The target is a bacterial anti-sigma factor antagonist, a kind of protein that helps regulate transcription.

Target sequence: MSLSIHIDPLEDHWVLKLDGGLDYSECASFRMTVDRVLRDAPPSTIIDLTGVDYLDSSGLGLLLSLSKEYGATGGRLVLVTNEVVDNILELTRLSSIFSTAPGVEEARQMLADTARL

Starting binder, a 93-residue miniprotein: NKKGKNVEIEIEINGKTTSFSSKDDPEEVLDDLLDLMEEAVDSGASEEDIQKAFEKAYEKATGDVTPEEDANERNFKLIIAAAIAYFVLFVLN

The site on the target combines hydrophobic helix residues (L60, L64, I88, L91, L94 and I97) with Y24, S57 and T92, also in helices, and the loop residues Y54, L55, D56 and R93. The binder meets it mainly with its first and third helices. None of these binders has been made or tested, so every structure and outcome is a prediction. Each candidate is built from the running best and compared with it.

## Candidate 1

P26A + E27A + R74N + L89A is predicted to be highly damaging. In the starting binder, P26 rests against target L91, the backbone of E27 hydrogen bonds to target R93, R74 lies along target Y54 and D56, and L89 meets target I97. The candidate cannot be placed reliably on the target. Shortening side chains across the interface may remove too much contact, but no single replacement can be blamed.

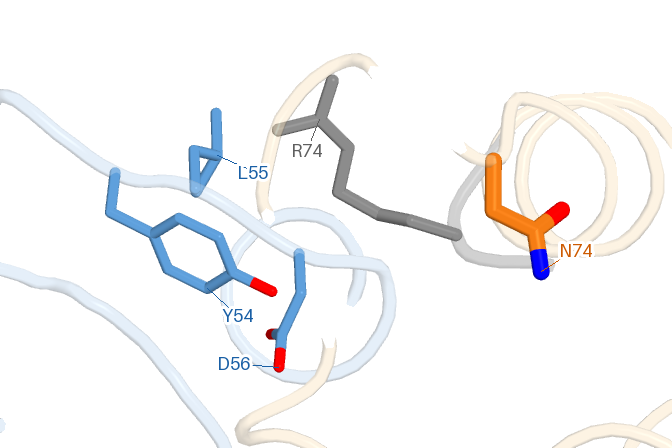
R74N overlaid on the earlier pose near target Y54, L55 and D56, with the old side chain gray, the new one orange and target residues blue. Here and below, any dashes link polar atoms that lie close in one sampled model; the text goes by what most predictions agree on, which may be fewer bonds.

## Candidate 2

A82H makes a far poorer predicted binder. The methyl group of A82, on the third helix, tucks against target T92 and L94, and with histidine there no dependable pose emerges. The likely reason is that this snug spot has no room for a polar ring.

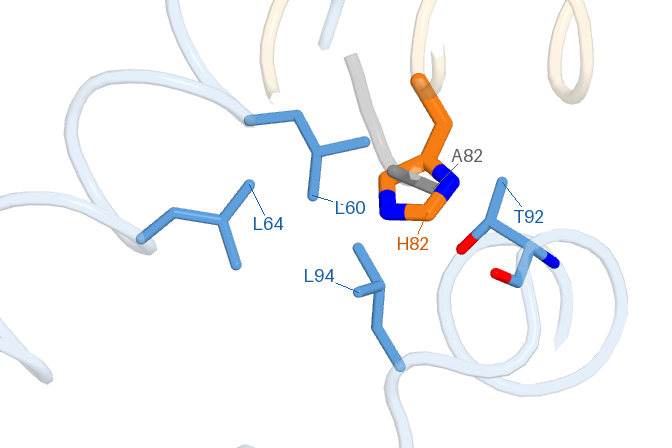
A82H with target L60, L64, T92 and L94.

## Candidate 3

With R74E + Y86I, predicted binding is much weaker, and the binder's position becomes uncertain. Glutamate at 74 would bring a negative charge close to target D56. Isoleucine at 86 cannot donate the hydrogen bond that tyrosine makes to the backbone of target R93. Either could explain the result.

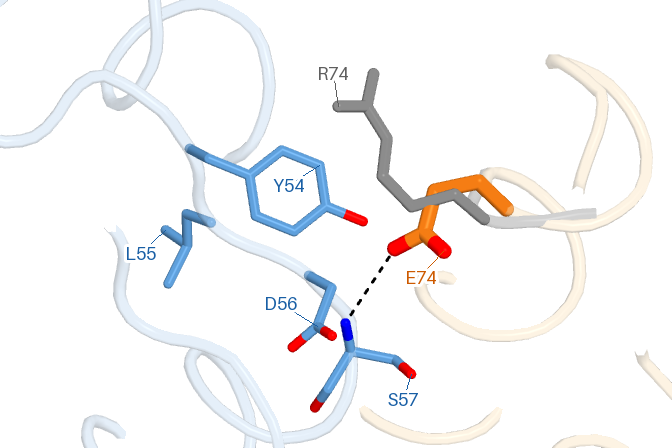
R74E with target Y54, L55, D56 and S57.

## Candidate 4

Y58E + Y86H is predicted to boost binding. Like the tyrosine before it, binder H86 sits against target R93 and L94, but it hydrogen bonds to the backbone of T92 as well as R93. On the second helix, E58 gives up the tyrosine's hydrogen bond and contact with target S57. Binder E69 also loses its bond to target Y54, and A82 its contact with target L94.

A compact ring that fits the target's backbone is a plausible source of the gain, though the replacements are not separated here. Both carry forward into the new running best.

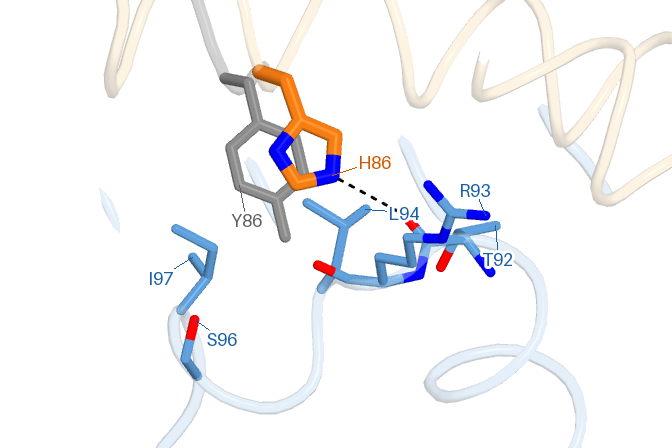
Y86H with target T92, R93, L94, S96 and I97.

## Candidate 5

The modelled interaction gets weaker with E27Q + V65L + E69S + L78I. Binder L78 nestles among target D56, S57, L60 and I88, whereas isoleucine, which branches closer to the backbone, only grazes that area. In the binder's loop, L65 loses valine's contact with target Y24, and S69 loses a faint one with Y54. Binder P26 also slips off target L91.

Q27 adds hydrogen bonds to target L91 and R93, and binder L92 reaches target K68, but these gains apparently do not cover the losses.

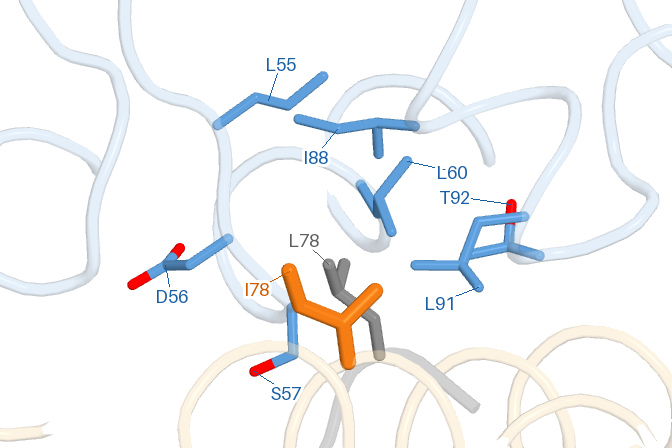
L78I with target L55, D56, S57, L60, I88, L91 and T92.

## Candidate 6

V65D + K77S + A82N + L89I is predicted to diminish binding sharply. In the running best, these binder positions touch target Y24, S57 (lightly), T92 and I97, respectively. The model offers no trustworthy arrangement for their replacements. A82N is a suspect because, like A82H, it puts a larger polar group into a tight space.

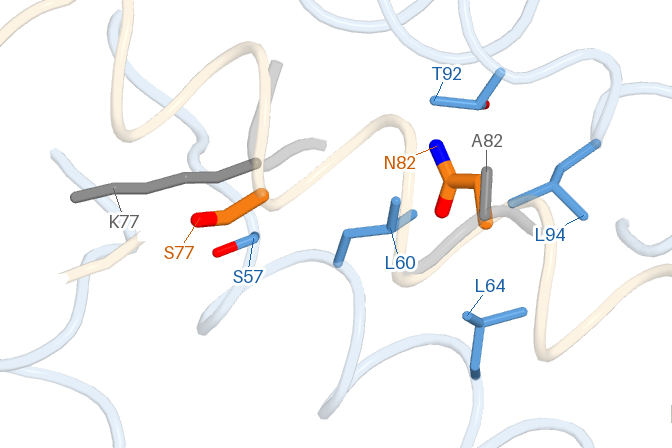
A82N and K77S overlaid on the earlier pose, with target S57, L60, L64, T92 and L94.

## Candidate 7

V88E is predicted to be advantageous. Neither valine nor glutamate at this third-helix position keeps a consistent contact with the target, so the interface does not explain the gain. A charged side chain may suit the binder's own surface better, but that is conjecture. The running best now includes E88.

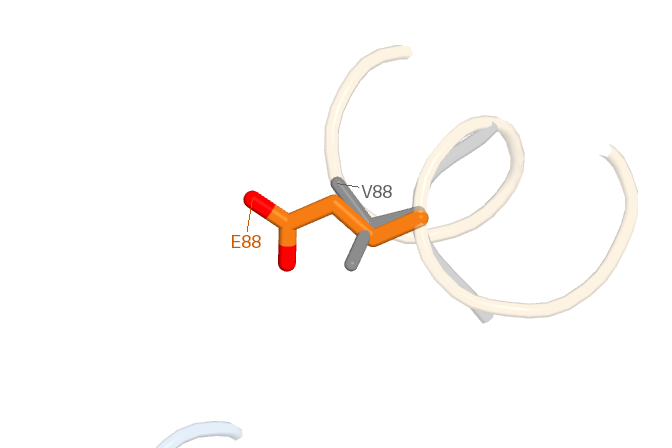
V88E, with no target residue close enough to be drawn.

## Candidate 8

Predicted binding falls steeply with K77F + A82V. Binder K77 only brushes target S57, while A82 sits against target T92, and enlarging or reshaping both leaves no credible pose. Valine is nonpolar, so the result hints that size alone matters at 82, although the bulky F77 could also be responsible.

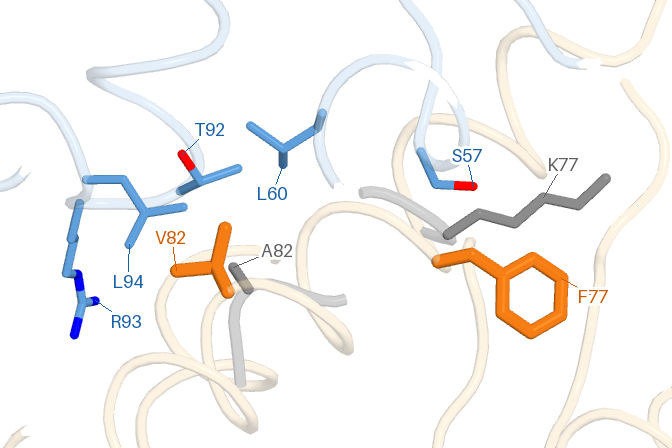
A82V and K77F overlaid on the earlier pose, with target S57, L60, T92, R93 and L94.

## Candidate 9

L30R + N75R + K77Y + L78K gives a much poorer predicted binder, with no well-defined placement. Arginine at 30 replaces a leucine lying against target T92 and R93, and arginine at 75 crowds the spot beside target L91. Lysine at 78 would bring charge toward target L60 and I88, while 77 gains a ring near target S57. Burying charge is costly, which may account for much of the loss.

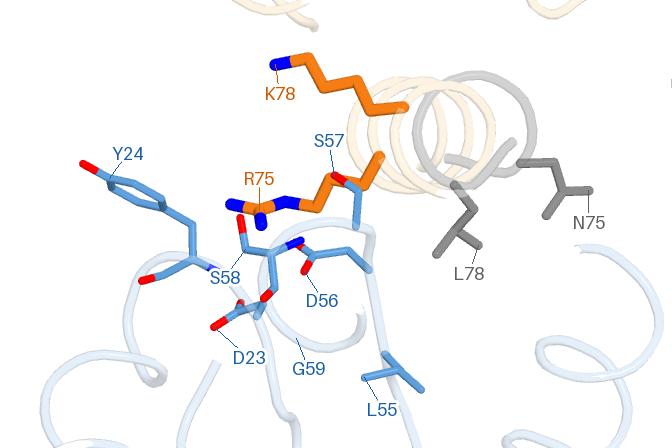
L78K and N75R overlaid on the earlier pose, with target D23, Y24, L55, D56, S57, S58 and G59.

## Candidate 10

L34A + H86N is predicted to be severely damaging, and the resulting pose is unreliable. Binder L34 has only a glancing contact with target R93, but it may help support the binder's fold. Asparagine at 86 can still form hydrogen bonds, yet it lacks the ring that histidine and tyrosine lay against target R93 and L94. The two effects cannot be untangled.

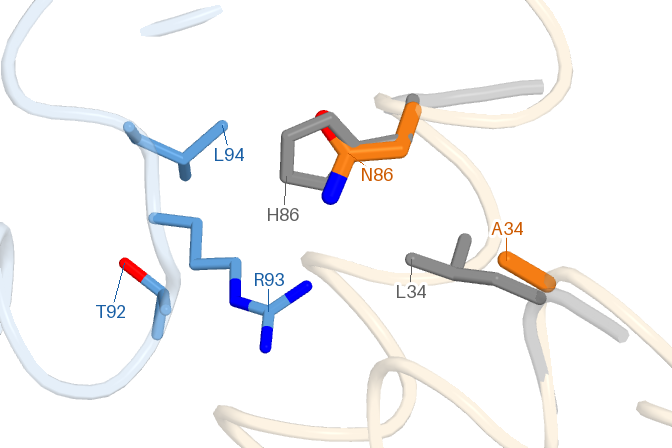
H86N and L34A with target T92, R93 and L94.

## Candidate 11

E58H is predicted to be tolerated, with essentially no change in binding. Histidine restores the hydrogen bond and close contact with target S57 that the original tyrosine had and glutamate lacks. An added hydrogen bond need not pay off, perhaps because an exposed serine is already well satisfied by water. The running best keeps E58.

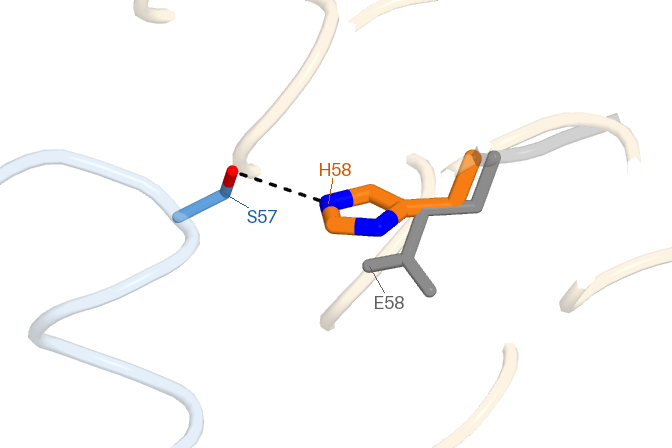
E58H with target S57.

## Candidate 12

E58H + V65E + K77A + I79V makes a better predicted binder. H58 again bonds to target S57, and E65 adds a hydrogen bond to target Y24 while keeping the contact that valine had. The smaller A77 still skims target S57, and V79 stays against target L91.

Since E58H alone changed little, the gain probably involves the other replacements or the combination. All four become part of the running best.

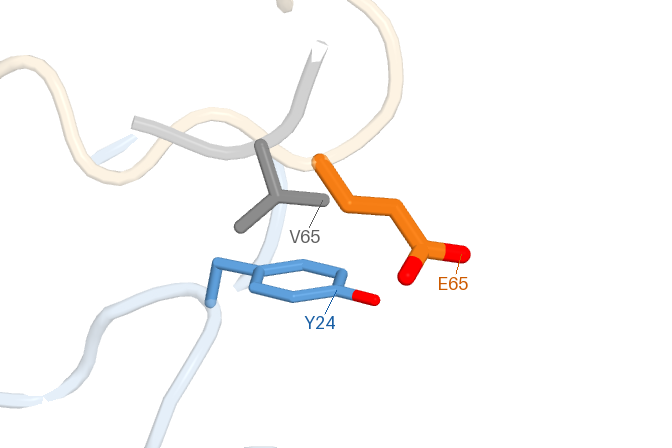
V65E with target Y24.

## Candidate 13

With D31L + L34A, the modelled interaction gets far weaker. Leucine cannot replace the salt bridge between binder D31 and target R93, and the binder adopts a different pose. There, L31 lightly touches target L64 and I97, and A34 meets target K68. The salt bridge may help hold the first helix in register, but L34A also appeared in candidate 10 and could be harmful itself.

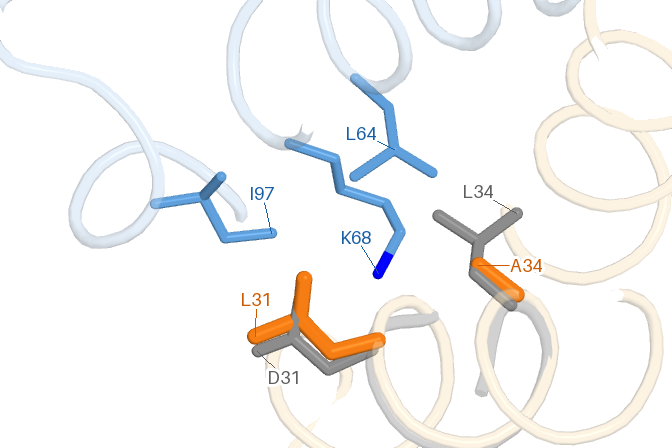
D31L and L34A with target L64, K68 and I97, the old binder overlaid on the new pose.

## Candidate 14

L30H + L34V + E68R + R74F is predicted to diminish binding greatly. No convincing complex is found. The replacements disturb binder L30 against target T92 and R93, nearby L34, and R74 against target Y54 and D56, while reversing the charge of binder E68, which has no regular partner on the target. Every candidate that alters 30, 34 or 74 has fared badly, though always with other changes present.

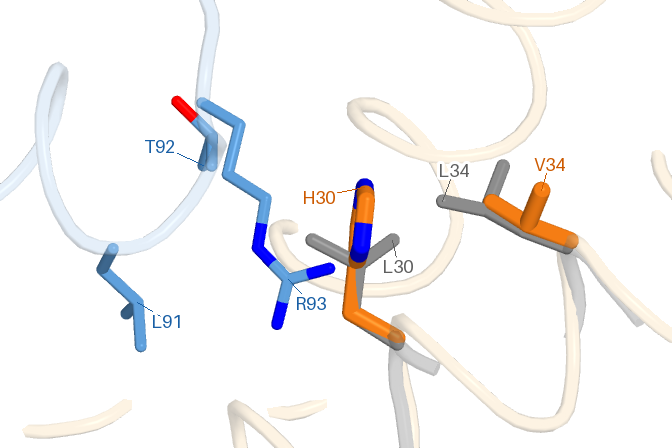
L30H and L34V overlaid on the earlier pose, with target L91, T92 and R93.

## Candidate 15

E27D + L92R leaves predicted binding about the same. Binder D27 keeps the backbone hydrogen bond to target R93 and adds a salt bridge with it, while R92 just reaches target K68. Target R93 already pairs with binder D31, so another acid may add little, or the like charges of R92 and K68 may offset a gain. Neither replacement is kept.

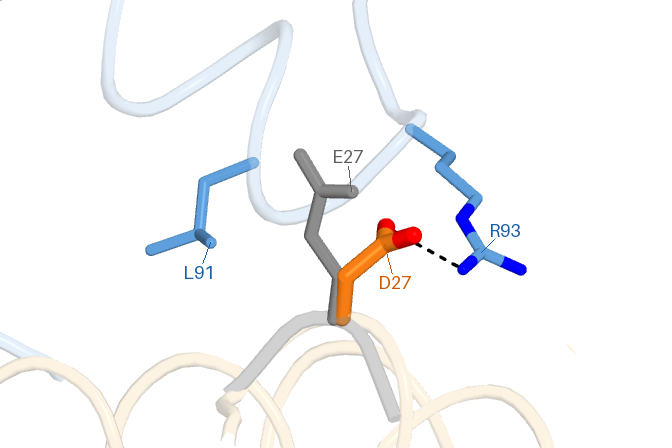
E27D with target L91 and R93.

## Candidate 16

E65A + H86Y is predicted to be tolerated, with no real gain or loss. A65 lets go of target Y24. Y86 stays against target R93 and L94 and bonds to the backbone of R93, but not T92. The bonds to Y24 and T92 therefore look dispensable here, which cautions against crediting them with the earlier gains. The running best is unchanged.

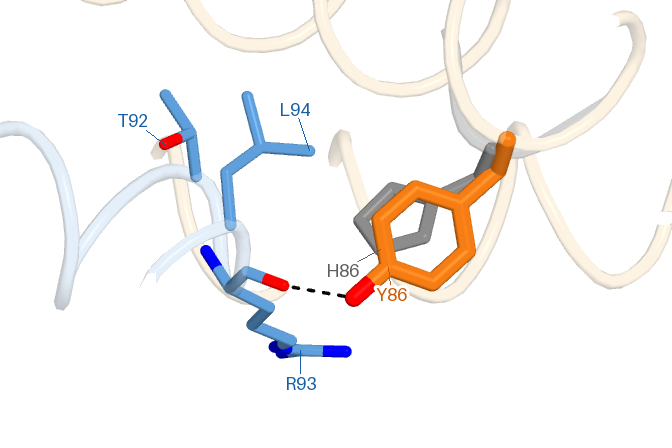
H86Y with target T92, R93 and L94.

## Candidate 17

Predicted binding is weaker with E65A + V79K. Binder A65 again loses target Y24. K79 still lies against target L91, but binder P26 loses its contact with that leucine, and the backbone of E27 loses its bond to target R93. Because E65A was tolerated in candidate 16, lysine is the likelier cause, perhaps because its length and charge nudge the first helix away.

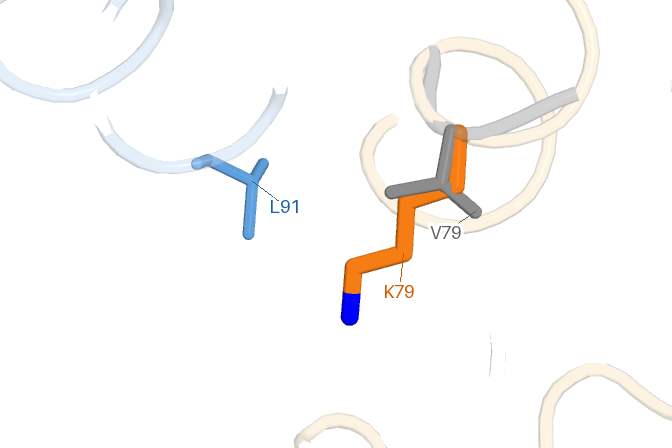
V79K with target L91.

## What the target wants

The best design overall is candidate 12, a far better predicted binder than the start, with a confidently modelled interface. It carries Y58H + V65E + K77A + I79V + Y86H + V88E.

Final sequence: NKKGKNVEIEIEINGKTTSFSSKDDPEEVLDDLLDLMEEAVDSGASEEDIQKAFEKAHEKATGDETPEEDANERNFALVIAAAIAHFELFVLN

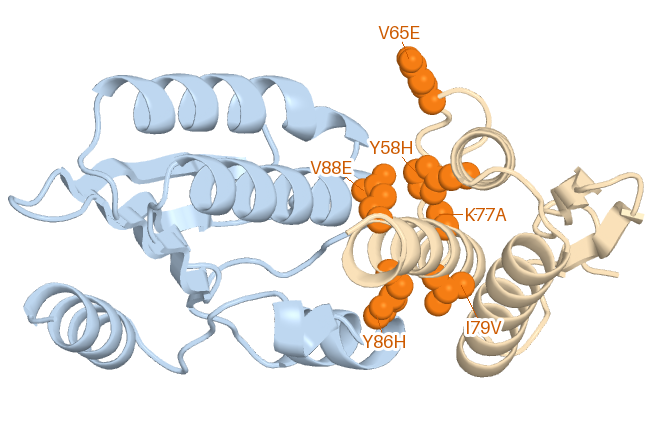
The final complex, with the target pale blue, the binder pale orange and side chains that differ from the start as orange spheres.

The predictions favor a closely fitted, largely nonpolar face on the binder's third helix: leucine at 78 against target L60 and I88, valine or isoleucine at 79 against L91, alanine at 82 against T92, alanine at 85 against L64 and L94, and leucine at 89 against I97. Position 86 suits a ring that can hydrogen bond to the target's backbone at R93, either histidine or tyrosine.

Around that face, they favor keeping binder P26 and N75 beside target L91, R74 along target Y54 and D56, and L30, D31 and L34 near target R93, with the acid at 31 forming a salt bridge. Most of these preferences rest on grouped replacements. Positions 58 and 65 are more forgiving, and glutamate is favored over valine at 88 despite making no lasting contact.

The clearest thing to avoid is a larger side chain at 82. The predictions also discourage positive charge at 30, 78 or 79, and giving up the close fit in the center for extra hydrogen bonds at the edge.